# A nanobody against a methionine-centred patch on an Alistipes protein

A helical methionine, with a tryptophan and several acidic side chains nearby, marks this site on the Alistipes alkyl hydroperoxide reductase subunit C/thiol specific antioxidant domain-containing protein. Both the structures and the binding changes described here are computed, not measured.

Target: MRARKELQRLSQIEICIPADLEVYCEGRSVDTLTDGHIGAIKQIIYYDSTGCSSCQINRLAMTESLFMQDSTGRFTPILLFAPGKDQYGNVVKSLKEQAFPFPVFIDKTNAFVRNNDPILADTRFQSFLLDRNNRIVLIGNPLNGDAMWNLFESTLENMLAHDGEYVLENRRP

Starting nanobody: QLQLVESGGGLVQAGGSMRLSCAASRNVSREFIGWHRQAPGKQRELVAKIGKDGALYADSVKGRFTISRDNTKNTVYLQMNSLKVEDTAVYYCAAYNRFGEKSYWGQGTQVTVSS

Numbering is sequential along each chain, with no antibody scheme applied. Initially, binder Phe32 and Lys49 lean on that methionine, target Met68. Binder Leu56 and Phe99 make hydrophobic contacts of their own, while binder Arg30, Lys49, Lys52, Lys62 and Arg98 pair with target carboxylates. Each mutant is made from, and compared with, the best design so far, the incumbent.

## 1. p.Gly54Val

The CDR2 substitution p.Gly54Val is predicted to be deleterious. Valine rests against target Met68 and Ser71, which glycine only grazes, but binder Asp53 loses its backbone hydrogen bonds to target Met68, Gln69 and Asp70. The branched side chain probably displaces the loop, at a cost that new contacts from binder Lys52 do not repay.

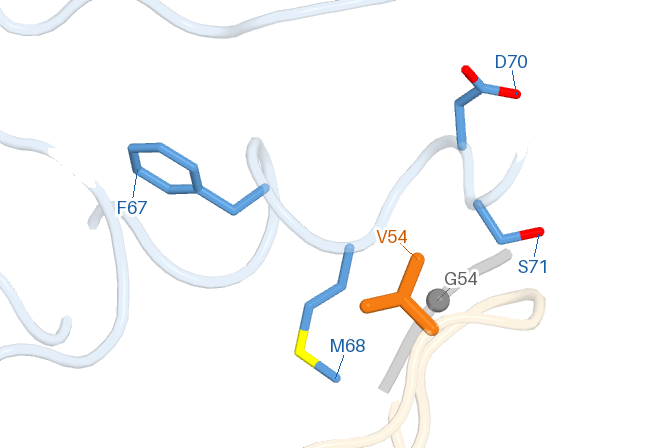
The p.Gly54Val site, with the old residue gray, the new one orange, and target Phe67, Met68, Asp70 and Ser71 blue. The close-ups each come from a single predicted structure, whose polar contacts are dashed; only those that persist from model to model count as bonds in the text.

## 2. p.Gly51Tyr and p.Arg98Val

Together, p.Gly51Tyr and p.Arg98Val give a predicted gain and a new incumbent. In CDR2, tyrosine spreads over target Ser65, Met68 and Trp149 and hydrogen-bonds to Glu153. In CDR3, valine gives up the salt bridge to target Asp146 but keeps the backbone bond to Ser65 and contact with Trp149. Filling the space left by glycine plausibly helps, although the two effects cannot be separated.

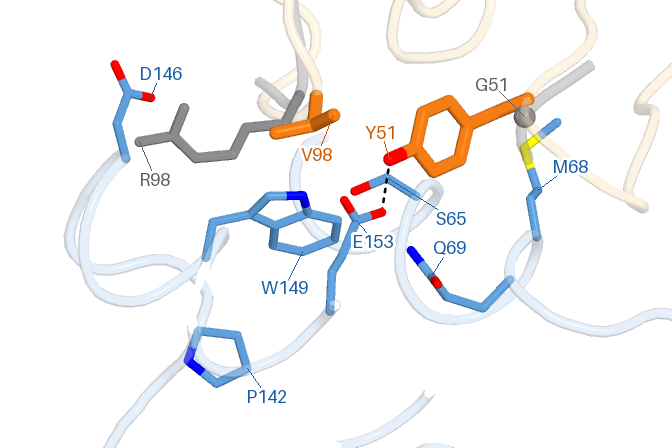
Substitutions p.Gly51Tyr and p.Arg98Val among target Ser65, Met68, Asp146, Trp149 and Glu153.

## 3. p.Arg30Glu and p.Val98Ile

The mutant with p.Arg30Glu and p.Val98Ile is a poorer predicted binder. Binder Arg30, in CDR1, currently pairs with target Glu153, whereas glutamate finds no stable partner on this acidic surface. Isoleucine touches target Ser65 and Trp149 but lacks the backbone bond to Ser65. Either loss could be responsible.

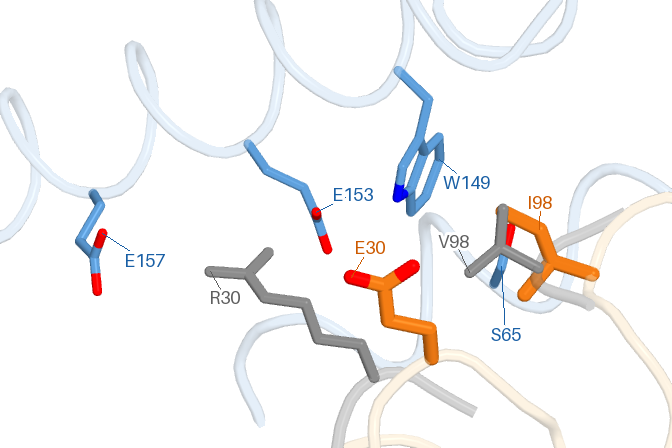
Substitutions p.Arg30Glu and p.Val98Ile with target Ser65, Trp149, Glu153 and Glu157.

## 4. p.Leu56Asn

On its own, p.Leu56Asn is predicted to impair binding severely. This CDR2 leucine nestles among target Glu64, Met68, Pro101 and Phe102, and asparagine retains only Pro101. The two side chains are of similar size, so the likely problem is a polar amide in a largely hydrophobic niche.

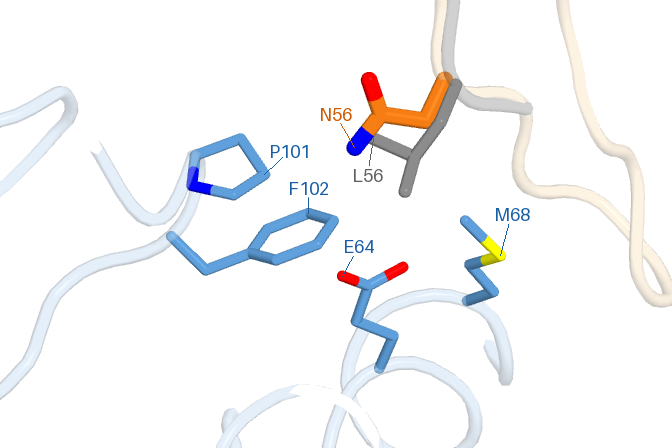
The p.Leu56Asn site beside target Glu64, Met68, Pro101 and Phe102.

## 5. p.Lys49Tyr and p.Leu56Met

Pairing p.Lys49Tyr with p.Leu56Met in CDR2 brings a large predicted loss. Lysine's salt bridge to target Glu64 disappears, and tyrosine merely brushes Met68. The new methionine reaches target Pro101 and Phe102 but misses Glu64 and Met68. Both substitutions thus let go of the same target glutamate, and their shares of the damage are unknown.

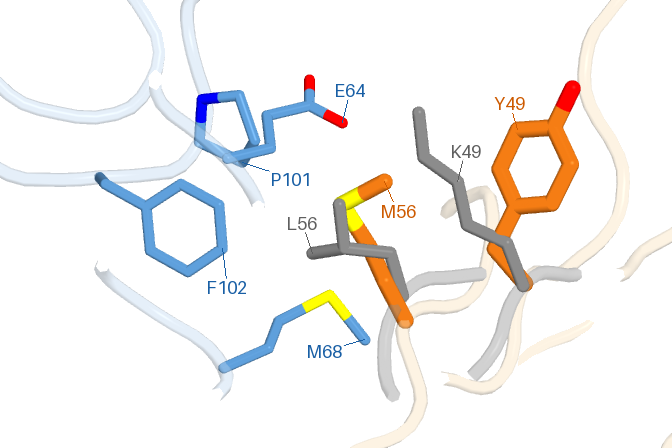
Substitutions p.Lys49Tyr and p.Leu56Met near target Glu64, Met68, Pro101 and Phe102.

## 6. p.Gly54Ser

The substitution p.Gly54Ser is predicted to be beneficial and is carried forward. Glycine here makes a backbone hydrogen bond to target Met68; serine also bonds to that backbone and adds packing against the residue. Nearby, binder Tyr51 trades target Trp149 and Glu153 for a hydrogen bond to Gln69. A small hydroxyl-bearing side chain seems to suit this polar backbone better than valine does.

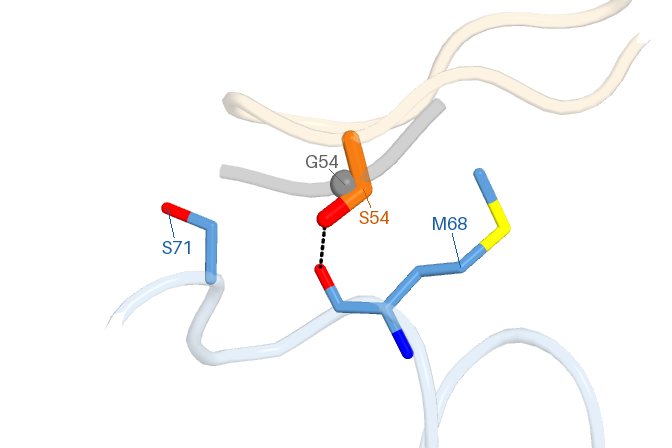
The p.Gly54Ser site with target Met68 and Ser71.

## 7. p.Leu56Thr

Introducing p.Leu56Thr produces a predicted loss. In this incumbent, leucine contacts target Met68, Pro101 and Phe102, and threonine drops Pro101. Being shorter and more polar, it probably fills the niche less well.

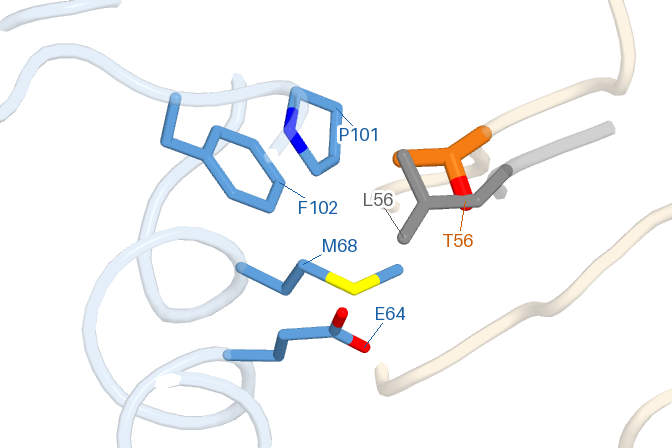
Substitution p.Leu56Thr alongside target Glu64, Met68, Pro101 and Phe102.

## 8. p.Ile33Met and p.Tyr51Phe

The combination of p.Ile33Met and p.Tyr51Phe is predicted to be neutral, so the incumbent stays. Neither side chain at CDR1 position 33 has a lasting contact with the target. Phenylalanine forfeits the hydrogen bond to target Gln69, keeps Ser65 and Met68, and picks up Trp149. In this background the hydroxyl appears dispensable, perhaps because extra ring packing compensates.

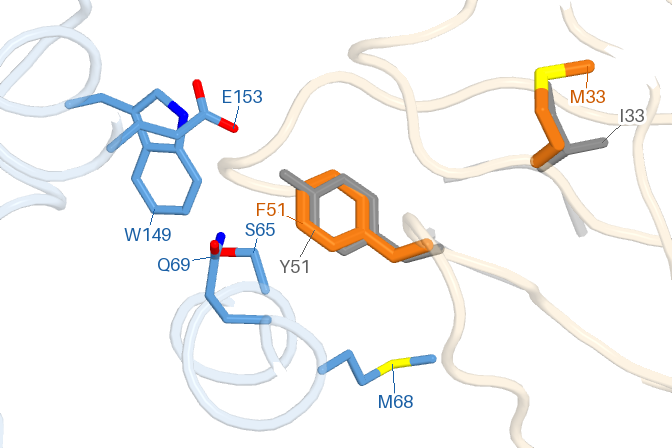
Substitutions p.Ile33Met and p.Tyr51Phe with target Ser65, Met68, Gln69 and Trp149.

## 9. p.Phe32Ser and p.Lys49Tyr

With p.Phe32Ser and p.Lys49Tyr, the nanobody is a far poorer predicted binder. The incumbent's Phe32, in CDR1, covers target Glu64, Ser65 and Met68, while its Lys49 pairs with that same glutamate. The mutant cannot be placed reliably, so its contacts are unknown. Removing both ring and charge presumably leaves too little to hold this helix.

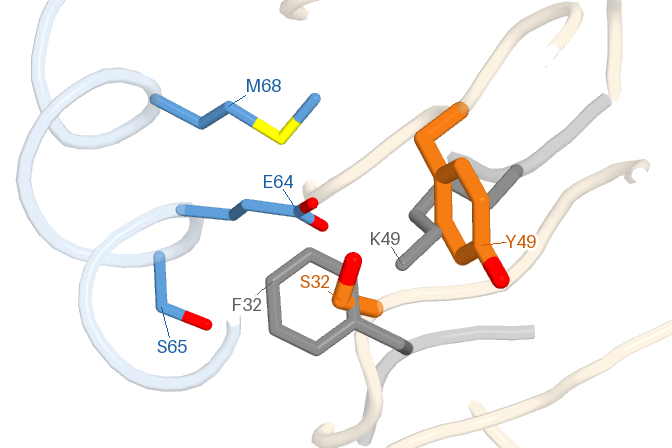
The p.Phe32Ser and p.Lys49Tyr sites with target Glu64, Ser65 and Met68.

## 10. p.Tyr51Asn and p.Ser54Asp

Jointly, p.Tyr51Asn and p.Ser54Asp are predicted to be strongly deleterious. Both outgoing residues lie against target Met68, with tyrosine bonding to Gln69 and serine to the Met68 backbone. Again, no trustworthy binding geometry emerges. Loss of the ring and an added negative charge near target Asp70 are both possible causes.

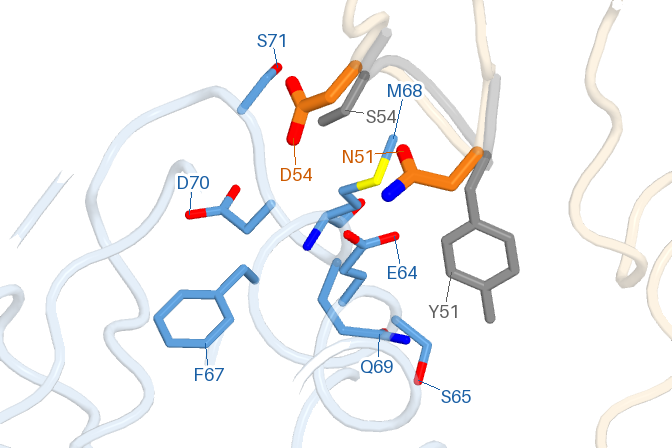
The p.Tyr51Asn and p.Ser54Asp mutant laid onto the earlier design's pose, with target Met68, Gln69, Asp70 and Ser71.

## 11. p.Phe32Lys and p.Phe99Leu

Substitutions p.Phe32Lys and p.Phe99Leu cause a large predicted loss. In the incumbent, Phe32 sits on the target's Met68 helix, and Phe99 in CDR3 lies across target Leu143, Gly145, Asp146 and Trp149. Neither replacement holds a persistent contact, and the nanobody shifts on the target. This suggests that one or both rings anchor its orientation.

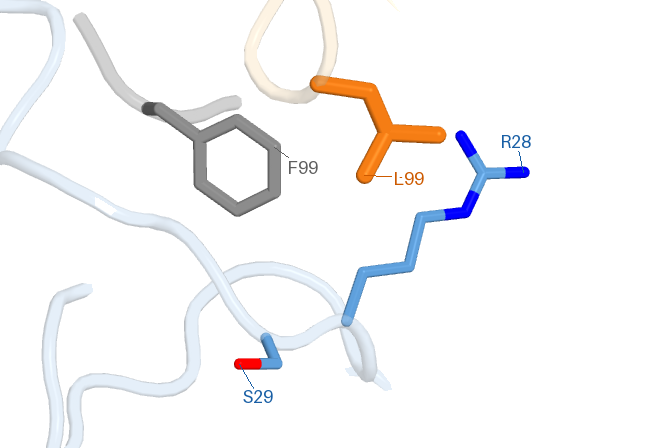
The p.Phe99Leu site with target Arg28 and Ser29, the old binder laid onto the new pose.

## 12. p.Glu31Asp and p.Val98Pro

Combining p.Glu31Asp and p.Val98Pro is predicted to impair binding. Their own contacts do not explain why: binder position 31 has no stable partner either way, and proline preserves valine's contacts with target Ser65 and Trp149. The effect may be indirect, since binder Phe32 leaves target Glu64 and binder Tyr51 exchanges target Ser65 and Gln69 for Glu153.

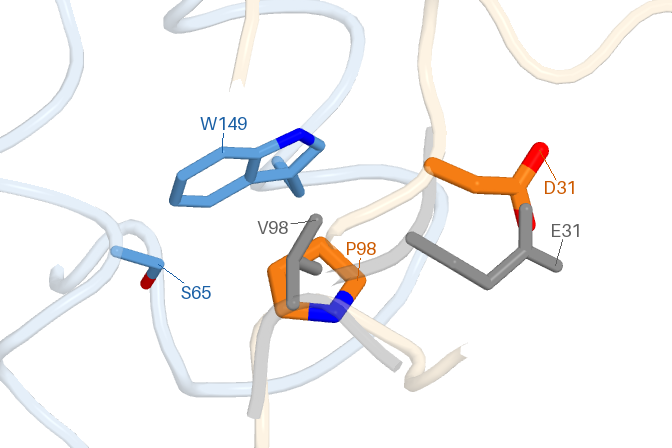
Substitutions p.Glu31Asp and p.Val98Pro with target Ser65 and Trp149.

## 13. p.Val98Lys and p.Lys102Val

The CDR3 mutant carrying p.Val98Lys and p.Lys102Val is a better predicted binder and becomes the incumbent. Binder Lys98 keeps valine's contacts, adds packing against target Leu143, and restores the salt bridge to Asp146 seen with the original arginine. Binder position 102 makes no consistent contact before or after. Lys98 is therefore the likelier contributor, though it is not tested alone.

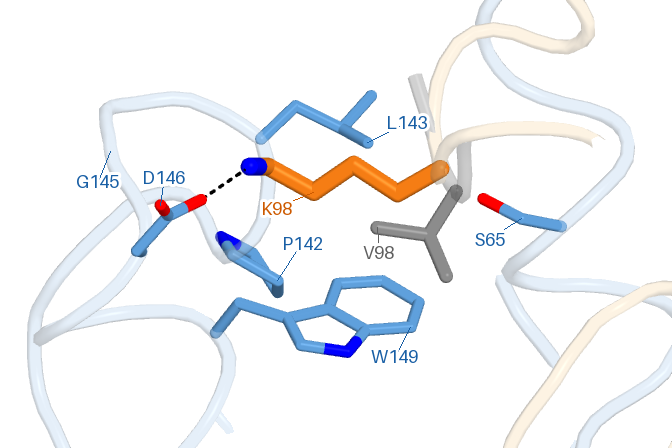
The p.Val98Lys site among target Ser65, Leu143, Asp146 and Trp149.

## 14. p.Tyr51Phe and p.Ser54Gly

Making p.Tyr51Phe alongside p.Ser54Gly is predicted to be highly deleterious. Phenylalanine gains packing on target Ser65 and Trp149 but cannot make tyrosine's current hydrogen bond to Glu153. Glycine loses serine's bonds to the backbone of target Met68 and Ser71. Since mutant 8 tolerates phenylalanine, suspicion falls on removing the serine, or both hydroxyls at once, although the background differs.

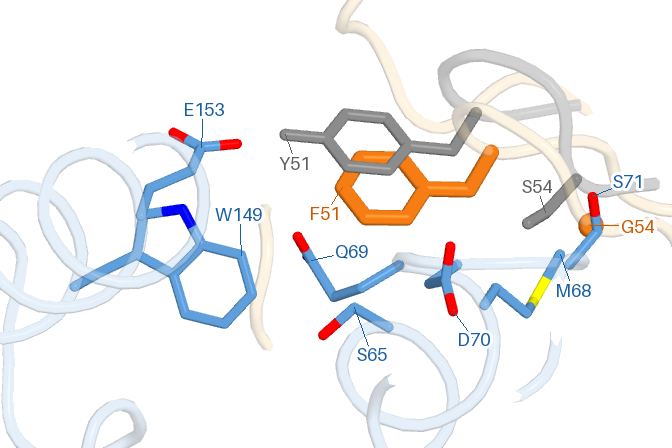
Substitutions p.Tyr51Phe and p.Ser54Gly near target Met68, Ser71, Trp149 and Glu153.

## 15. p.Leu56Thr

Repeated on the present incumbent, p.Leu56Thr again yields a poorer predicted binder. Leucine now touches target Glu64, Met68 and Phe102, while threonine reaches only Met68. The missing contacts differ from those in mutant 7, but both cases point to insufficient hydrophobic reach.

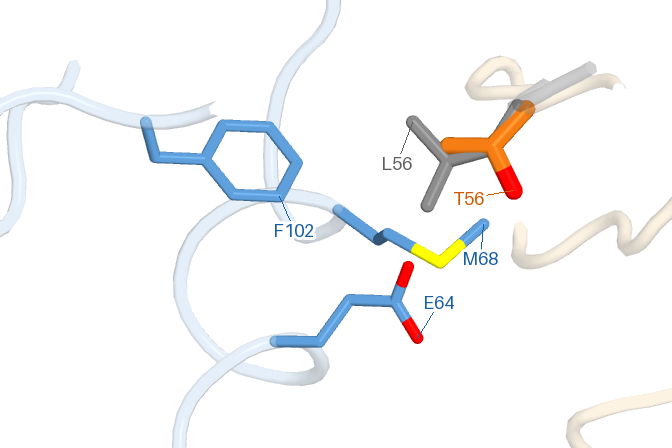
The p.Leu56Thr site with target Glu64, Met68 and Phe102.

## 16. p.Arg30His and p.Tyr51Asn

The pair p.Arg30His and p.Tyr51Asn is predicted to impair binding greatly. Histidine, shorter and mostly uncharged, does not replace arginine's salt bridge to target Glu157. Asparagine stays against target Met68 and bonds to its backbone, but the link to Glu153 goes, and binder Ser54 loses its own bond to that backbone. Releasing both glutamates may account for much of the cost.

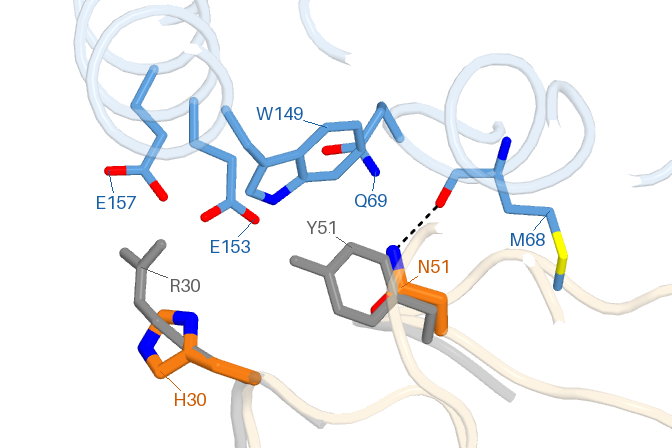
Substitutions p.Arg30His and p.Tyr51Asn with target Met68, Glu153 and Glu157.

## 17. p.Tyr51Phe and p.Lys98Pro

For p.Tyr51Phe with p.Lys98Pro, the result is a large predicted loss. Proline retains the contacts with target Ser65 and Trp149 but surrenders Leu143 and the Asp146 salt bridge. Phenylalanine lacks the bond to target Glu153, and neighbouring binder Lys52 lets go of target Gln69 and Glu153. The combined loss of polar interactions is a reasonable explanation.

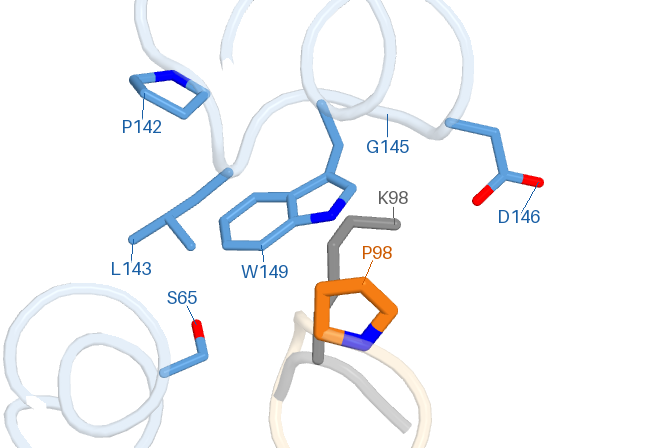
The p.Lys98Pro site beside target Ser65, Leu143, Asp146 and Trp149.

## What this target wants

The best design is mutant 13, a far better predicted binder than the starting nanobody, with a confidently modelled interface. Its net substitutions are p.Gly51Tyr, p.Gly54Ser, p.Arg98Lys and p.Lys102Val.

Final nanobody: QLQLVESGGGLVQAGGSMRLSCAASRNVSREFIGWHRQAPGKQRELVAKIYKDSALYADSVKGRFTISRDNTKNTVYLQMNSLKVEDTAVYYCAAYNKFGEVSYWGQGTQVTVSS

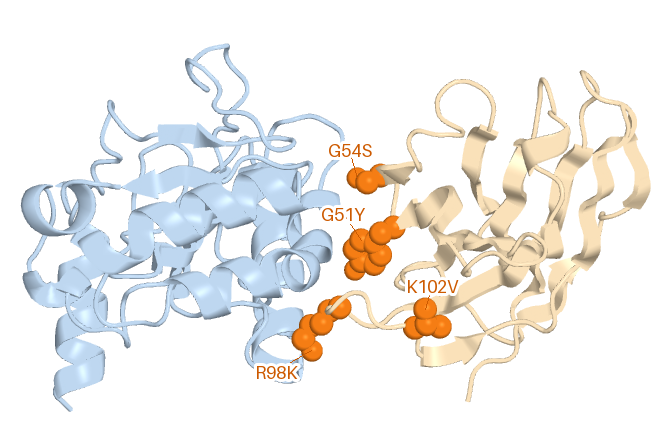
The whole final complex, with the target pale blue, the binder pale orange, and side chains that differ from the start as orange spheres.

The predictions favor a hydrophobic collar around target Met68, built from aromatic rings at binder positions 32 and 51 and leucine at 56. Binder Phe99 extends that surface to target Met62 and Leu143. The cleanest evidence comes from single substitutions, which favor leucine over threonine or asparagine at 56, and serine at 54, where it can hydrogen-bond to the target backbone.

Around this core, the predictions favor long, positively charged side chains facing the target's acids: binder Lys49 at target Glu64, binder Lys98 at target Asp146, and binder Arg30 and Lys52 along the target helix bearing Glu153 and Glu157. Tyrosine is the safer ring at binder position 51 because it can also bond to this polar rim. These preferences, like those for the rings, rest on modelled contacts and paired substitutions, so they are less certain. On the binder, the changes to avoid are a short or polar residue at 56, valine at 54, proline at 98, and combinations that remove the aromatic rings or several polar contacts at once.